# Side-chain substitutions in a minibinder for a ParB/Sulfiredoxin domain

Our target is a ParB/Sulfiredoxin domain-containing protein from Unionidae.

Target sequence: MMGNAESTYHNTNRPIHQSRRGSGRIIGETEMRPSQLRFTQDSISNRFQDGHTLDETFRQFLYKEISMGQYEQVPNLVAMQYQGSWFVVRGNRRLYLMKKLEGAGAITTVKVLMKTFDQEVFNRQFTTRNMGLSIRVRGDTNIEQKLNQIVANWRSRHGGGADGQSNDWCILL

Starting binder: SLEEVLDFDMEDDNALPIARGFKEYAEKNGGKNLKKLLKKLLKILEKKGFTKEEIKETVEAVKEELAKQ

The predicted pose of the binder on its target:
């Protein structure tokens, strides 16, 4: 954990309960597809607290100007199981980005800290009106169009290269 | 502490989870001066980079939550 991504072995090389601070109900840490996770919030801001917008951050991830490991460590996605589905109780804005990166074929899984269901935590976070299937972005009515354009530009620069591998692989993701 | 309890709720900058967490903290720490806790909340929000409008929304949500029985 020296800030390196030295191991990608999910659920096998990590202690299940490392943190002692405020997290005594941790089940474990695993890799999940963003499409397997649901939102708890009905909306998110289009900006992070440092002022960067969702679309700028998305582009930076897609072009590898920032790393997923940095985002996954601080803060982690935290999920609780409710009615058979895993809902993210921390990291709704980050989950939105990860779902878009998955759809673009840029990632397959993300690290998730799984916790036992906590009614108080879940009730505080649960504001979705569609069982977490989608989330509204406040302050940018064109966000989906912007992200689609970013993906199109990225694919024209990276996915059009026949330098190696099949473009069909990207489509299947 | 209040900051530790609310750190979880401030991730997505939504007023309602923060207000609910504040109410729960205030109820568990009965006998505390509510005015002092609210001032502490304001400082935490400022430290986290909330804008004046976001802080106003959060304070209004707190007042609404505290008025519920």
């Amino acid at each position: 954990m020296m800030g390196n991504a030295e191991s990608t072995y999910h659920n096998t090389n990590r202690p299940i309960h490392q943190s002692r601070r405020g997290s005594g109900r941790i089940i474990g840490e695993t890799e999940m597809r963003p499409s397997q996770l649901r939102f708890t919030q009905d909306s998110i801001s289009n900006r992070f607290q440092d002022g960067h917008t969702l679309d700028e951050t998305f582009r930076q991830f897609l072009y590898k100007e920032i790393s997923m490991g940095q985002y996954e460590q601080v803060p982690n996605l935290v999920a609780m199981q409710y009615q058979g589905s895993w809902f993210v109780v921390r990291g709704n804005r980050r989950l939105y980005l990860m779902k878009k990166l998955e759809g673009a074929g840029a990632i397959t899984t993300v690290k998730v800290l799984m916790k036992t269901f906590d009614q108080e935590v879940f009730n505080r976070q649960f504001t979705t009106r569609n069982m977490g299937l989608s989330i509204r972005v406040r302050g940018d009515t064109n966000i989906e169009q912007k992200l689609n354009q970013i993906v199109a530009n990225w694919r024209s620069r990276h996915g059009g290269g026949a330098d190696g591998q099949s473009n069909d692989w990207c489509i299947l993701l | 502490s209040l900051e530790e309890v609310l750190d979880f709720d401030m991730e997505d900058d939504n007023a309602l989870p923060i207000a609910r967490g504040f109410k729960e903290y205030a109820e568990k720490n009965g006998g505390k001066n509510l005015k002092k806790l609210l001032k502490k909340l304001l400082k935490i929000l400022e430290k986290k980079g909330f804008t004046k409008e976001e802080i106003k929304e959060t304070v209004e949500a707190v007042k609404e939550e505290l008025a519920k029985q």

Every structure and binding outcome here comes from computation, and none has been measured.

## G21T

We begin in the binder's second helix, where Gly21 just grazes target Arg124. With threonine there, predicted affinity falls, so we keep the starting design. The variant has no reliable pose, though we might suspect that the branched side chain crowds the site.

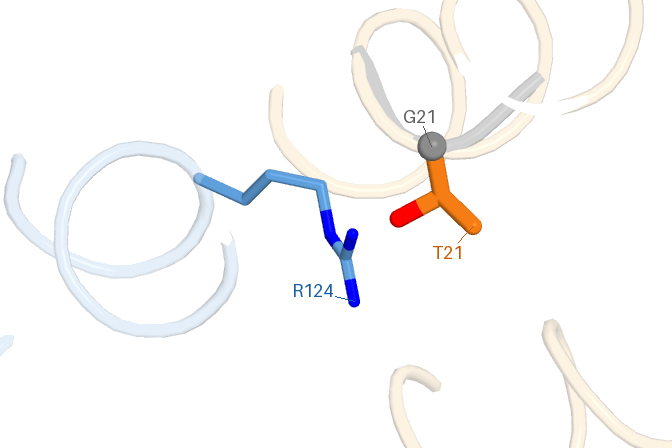
G21T beside target Arg124, overlaid on the earlier pose, with the old residue gray, the new one orange and the target blue. Here and below, any dashes link polar atoms that lie close in one sampled model; the text counts only contacts that most of the models share.

## E11W, N14S, E24Y and K28L

Binder Glu11, Glu24 and Lys28 form salt bridges with target Arg90, Arg124 and Glu120, respectively. Binder Asn14 hydrogen-bonds to target Gln41, Arg138 and the Ser43 backbone. Replacing all four is disfavored by the calculation. The new contacts are uncertain, but lost charge pairing is a plausible cost.

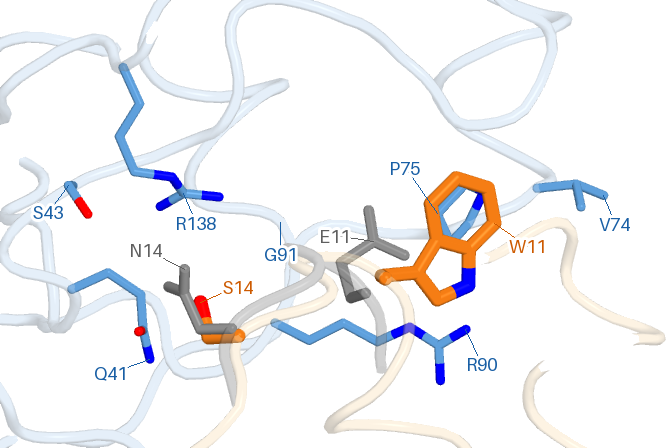
E11W and N14S on the earlier pose, near target Gln41, Arg90 and Arg138.

## M10L, N14H and L38M

Here the binder's hydrogen-bonding Asn14 changes along with Met10, which brushes target Gln49, and Leu38, which has no steady partner. The variant ranks lower. Without a dependable pose, we cannot tell which substitution is responsible.

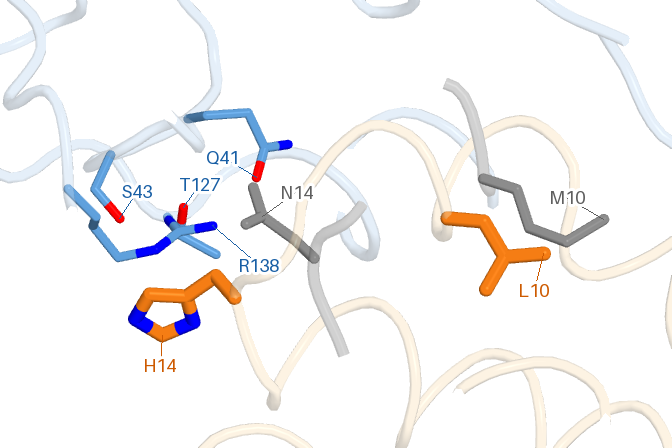
N14H and M10L, with target Gln41, Ser43 and Arg138.

## D13S, E24P and K48L

Binder Asp13 pairs with target Arg93 and hydrogen-bonds to Gln49. Binder Glu24 pairs with target Arg124, while binder Lys48 only skims Gln49. This combination is predicted to be harmful. Its placement is unclear, but it removes acidic partners for the arginines, and proline may distort the second helix.

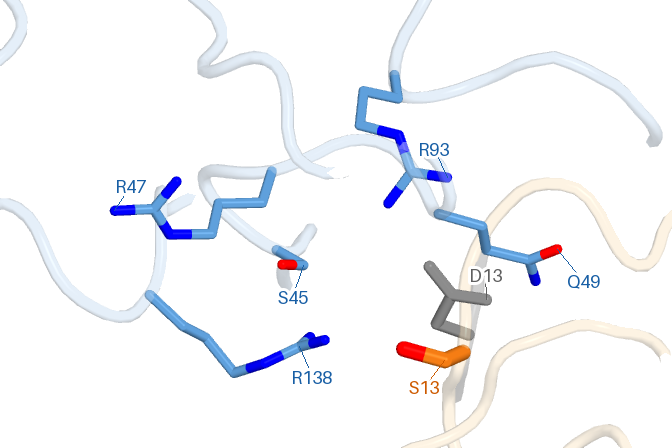
D13S on the earlier pose, near target Gln49, Arg93 and Arg138.

## D7E, F8D, E11F and K52P

Now consider the binder's first helix. Asp7 and Glu11 form salt bridges with target Arg90, and Phe8 rests against target Val78, Val89, Arg90 and Val121. Binder Lys52 makes no lasting contact.

The variant ranks about level with the start and is not kept. Binder Asp8 now pairs with target Arg90, and binder Phe11 lies against Arg90 and Gly91. Binder Glu7 and Pro52 have no steady partners, and binder Arg20 loses its bond to the target's Arg124 backbone. Gains and losses may cancel.

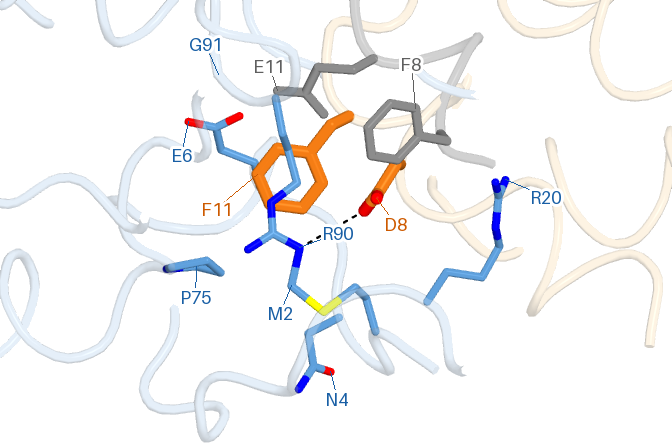
E11F and F8D, with target Pro75, Arg90 and Gly91.

## R20F

Binder Arg20 hydrogen-bonds to the backbone of target Asn123 and Arg124, and leans on Arg124. The phenylalanine variant scores below the start. We get no trustworthy pose, but a phenyl ring cannot donate those hydrogen bonds, which probably matters.

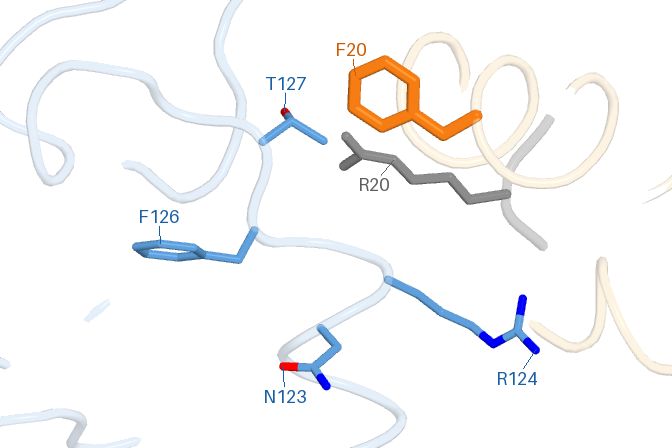
R20F beside target Asn123, Arg124 and Phe126.

## P17F

Binder Pro17, in the second helix, nestles against target Arg124 and Gln125. With phenylalanine, predicted affinity falls. The geometry is unresolved; perhaps this spot has room only for a compact residue.

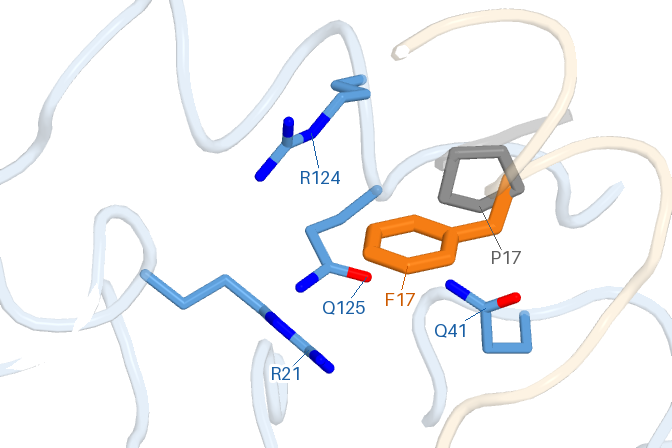
P17F, with target Gln41, Arg124 and Gln125.

## D7G, E11D, R20L and F50L

This variant alters binder Asp7 and Glu11, the partners of target Arg90, along with the binder's backbone-gripping Arg20 and its Phe50, which grazes target Gln49. It ranks lower and cannot be placed reliably. Lost polar contacts, or a helix loosened by glycine, could contribute.

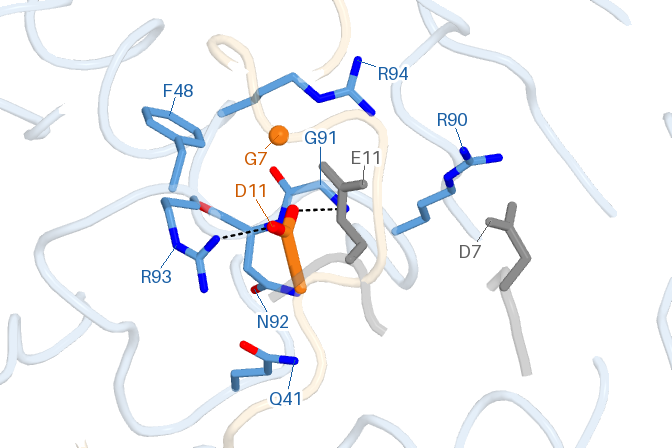
E11D and D7G, with target Arg90, Arg93 and Arg94.

## R20E

What if we reverse the charge of binder Arg20, where it meets the backbone of target Asn123 and Arg124? The substitution is disfavored by the calculation. The pose is uncertain, but glutamate, like phenylalanine, has no side-chain donor for backbone carbonyls, suggesting a shared cause.

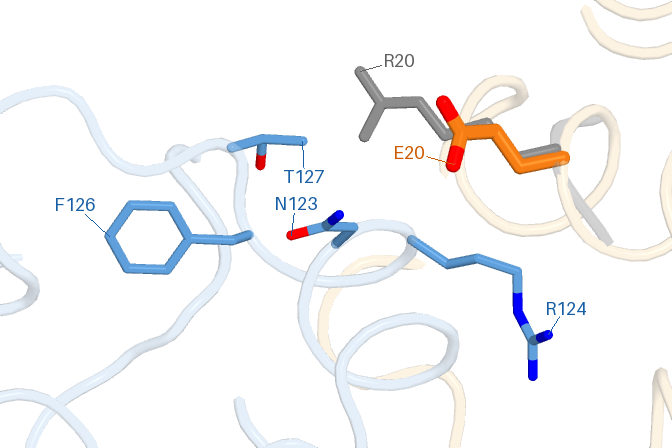
R20E on the earlier pose, beside target Asn123, Arg124 and Phe126.

## F8D, D13W, N14D and E24D

Binder Phe8 covers the target's valines, while binder Asp13, Asn14 and Glu24 engage target Arg93, Gln41 and Arg124, among others. Changing them together is predicted to be harmful. No clear pose emerges to explain why, though lost nonpolar packing and disturbed loop bonds are candidates.

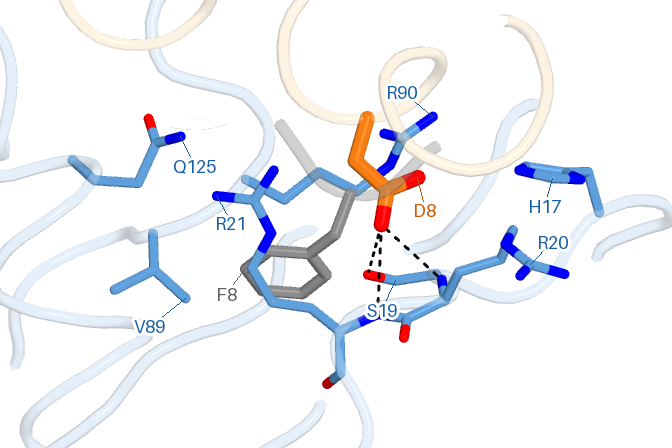
F8D, with target Val89, Arg90 and Gln125.

## V5F

Binder Val5, in the first helix, has no steady target contact. With phenylalanine, the variant ranks higher and becomes the best design so far. The ring reaches target Arg124, but only just. Aromatic rings can lie well against arginine, yet so faint a contact hardly explains the gain.

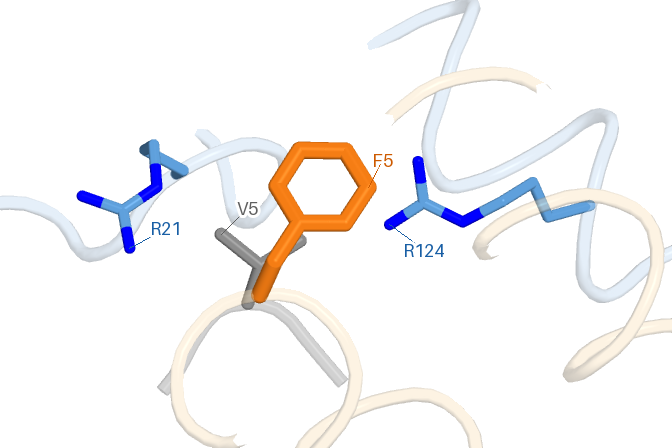
V5F, with target Arg21 and Arg124.

## N14T, R20H and F50R

With Phe5 carried forward, we return to binder Asn14 and Arg20, both hydrogen-bonded to the target, and Phe50, which skims target Gln49. Predicted affinity falls sharply, and the variant is dropped. We lack a credible pose, but threonine and histidine may be unable to reach the original partners.

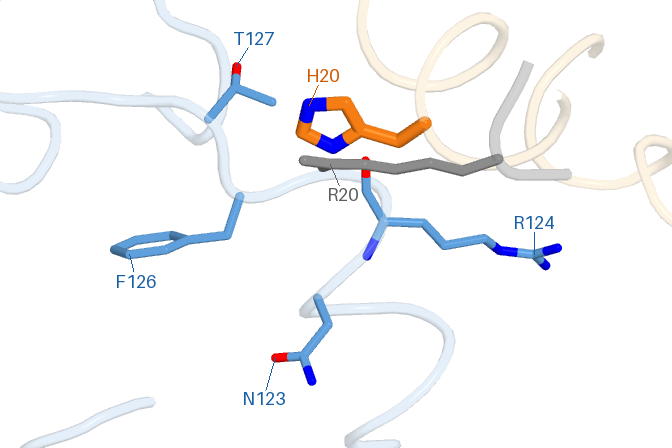
R20H beside target Asn123, Arg124 and Phe126.

## D9S, M10L and N14H

Binder Asp9 pairs with target Arg124 and hydrogen-bonds to Gln125. Binder Met10 now makes a backbone hydrogen bond with target Gln49, and binder Asn14 still engages target Gln41, Ser43 and Arg138. The variant scores far above the best design so far, and we keep all three substitutions.

Ser9 retains the Gln125 bond without the salt bridge, and Leu10 retains the backbone bond. His14 sits against target Gln41 and hydrogen-bonds to Asp42. Binder Phe5 settles onto target Arg124, and binder Gly49 gains a backbone bond with target Arg47. Meanwhile, binder Glu11 and Pro17 lose their packing against target Arg90 and Arg124, respectively.

Recall that M10L and N14H rank lower when combined with L38M on the starting design. Context seems to matter, and perhaps Ser9 frees Arg124 to meet Phe5, but no variant isolates that effect.

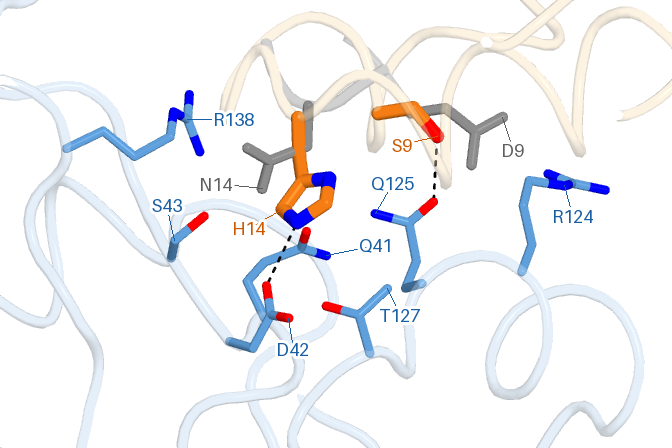
N14H and D9S, with target Gln41, Asp42, Arg124 and Gln125.

## S1D, D7E, E11F and H14N

Binder Ser1 has no steady partner, Asp7 pairs with target Arg90, and Glu11 pairs with target Arg90 and Arg94. Binder His14, beside target Gln41 and Asp42, reverts to asparagine. The set is favored by the calculation and carried forward.

Asp1 remains unengaged. Glu7 keeps the salt bridge and adds packing against Arg90, while Phe11 covers target Arg90, Gly91 and Arg94. Asn14 recovers its original hydrogen bonds. Elsewhere in the binder, Phe5 gains a backbone bond with target Arg124, Asp12 gains packing against target Arg90 but loses its bond to the Arg93 backbone, and Asp13 loses its links to target Arg138.

Fuller packing around Arg90 may explain the gain. D7E and E11F also appear in the earlier level-ranking variant, where losing Phe8 could mask a benefit, although other residues differ too.

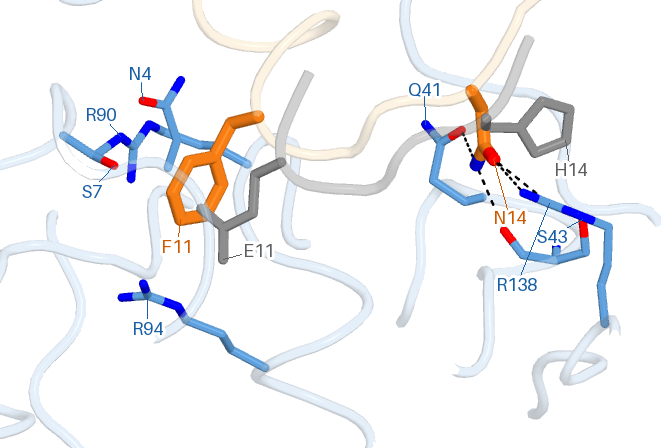
E11F and H14N, with target Gln41, Arg90, Arg94 and Arg138.

## K48R

Binder Lys48, in the third helix, only brushes target Gln49. Predicted affinity is essentially unchanged, and lysine stays. Arginine makes the same glancing contact, and binder Glu24 stops packing against target Glu120. Keeping the charge at the interface's edge probably changes little.

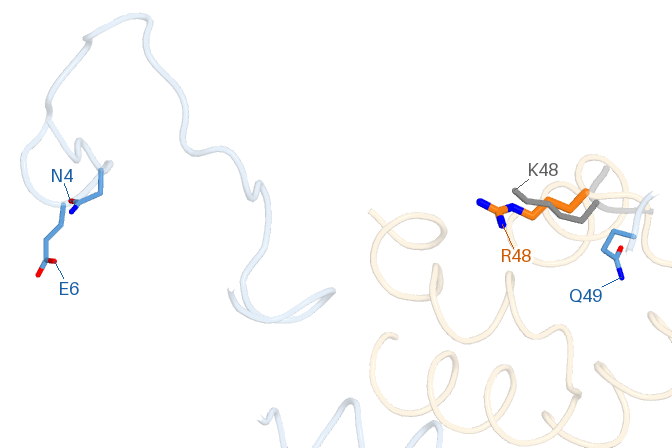
K48R, with target Asn4, Glu6 and Gln49.

## E7D, D12E, E24D and F50W

Binder Glu7 lies along target Arg90, and binder Asp12 fits against target Gln41, Arg90, Gly91 and Asn92. Binder Glu24 pairs with target Arg124 and touches Glu120, while binder Phe50 grazes target Gln49. The variant ranks far lower and is set aside.

Asp7 and Asp24 keep their salt bridges, and Glu12 keeps its hydrogen bonds. However, positions 7 and 12 lose packing against Arg90, and position 24 against Glu120. Trp50 finds no steady partner, and binder Arg20 loses its bond to the target's Arg124 backbone. Every charge is preserved, so side-chain length and fit probably matter.

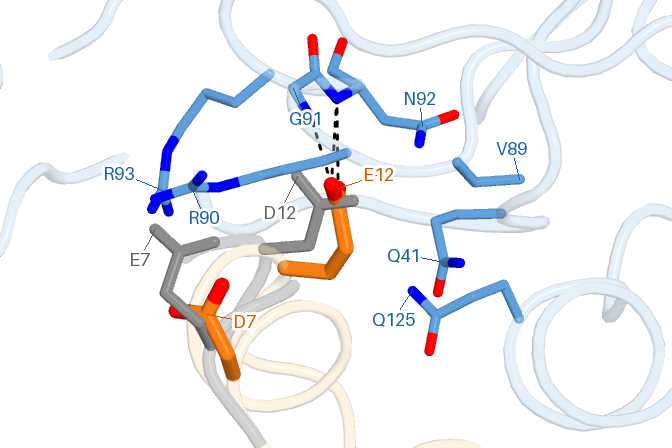
D12E and E7D, with target Gln41, Arg90, Gly91 and Asn92.

## What this target wants from a binder

The best design overall carries S1D, V5F, D7E, D9S, M10L and E11F. It ranks far above the start, with a confidently predicted interface.

Final binder: DLEEFLEFSLFDDNALPIARGFKEYAEKNGGKNLKKLLKKLLKILEKKGFTKEEIKETVEAVKEELAKQ

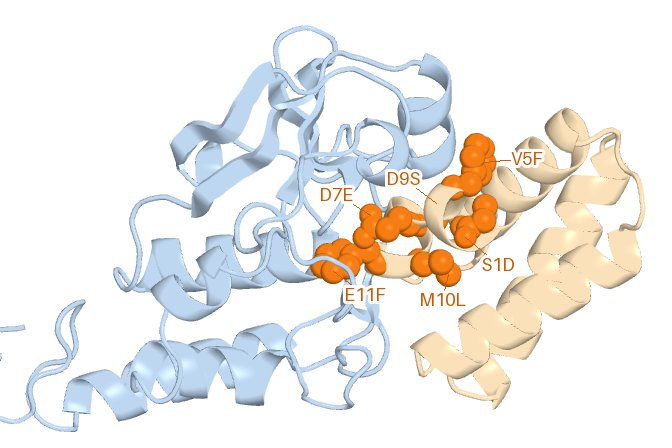
The final complex, with the target pale blue, the binder pale orange and the substituted side chains as orange spheres.

The predictions favor a first helix that combines aromatic rings with acids. Binder Phe5 meets target Arg124, Phe8 covers the target's valines, and Phe11 lies over target Arg90 and Arg94. Binder Glu7 pairs with Arg90, while binder Asp12 and the small, polar Ser9 hydrogen-bond to target Asn92 and Gln125, respectively. Of the retained substitutions, only V5F is tested alone.

Further along the binder, the favored design keeps acidic Asp13 for target Arg93, a hydrogen-bonding residue at 14, and Leu16 and compact Pro17 against target Thr127. Binder Arg20 donates hydrogen bonds to the target backbone, and binder Glu24 and Lys28 complement target Arg124 and Glu120.

The predictions argue against replacing binder Arg20, or introducing phenylalanine at 17 or threonine at 21. They also suggest caution in swapping aspartate and glutamate at the interface, where a salt bridge can survive while the packing around it is lost.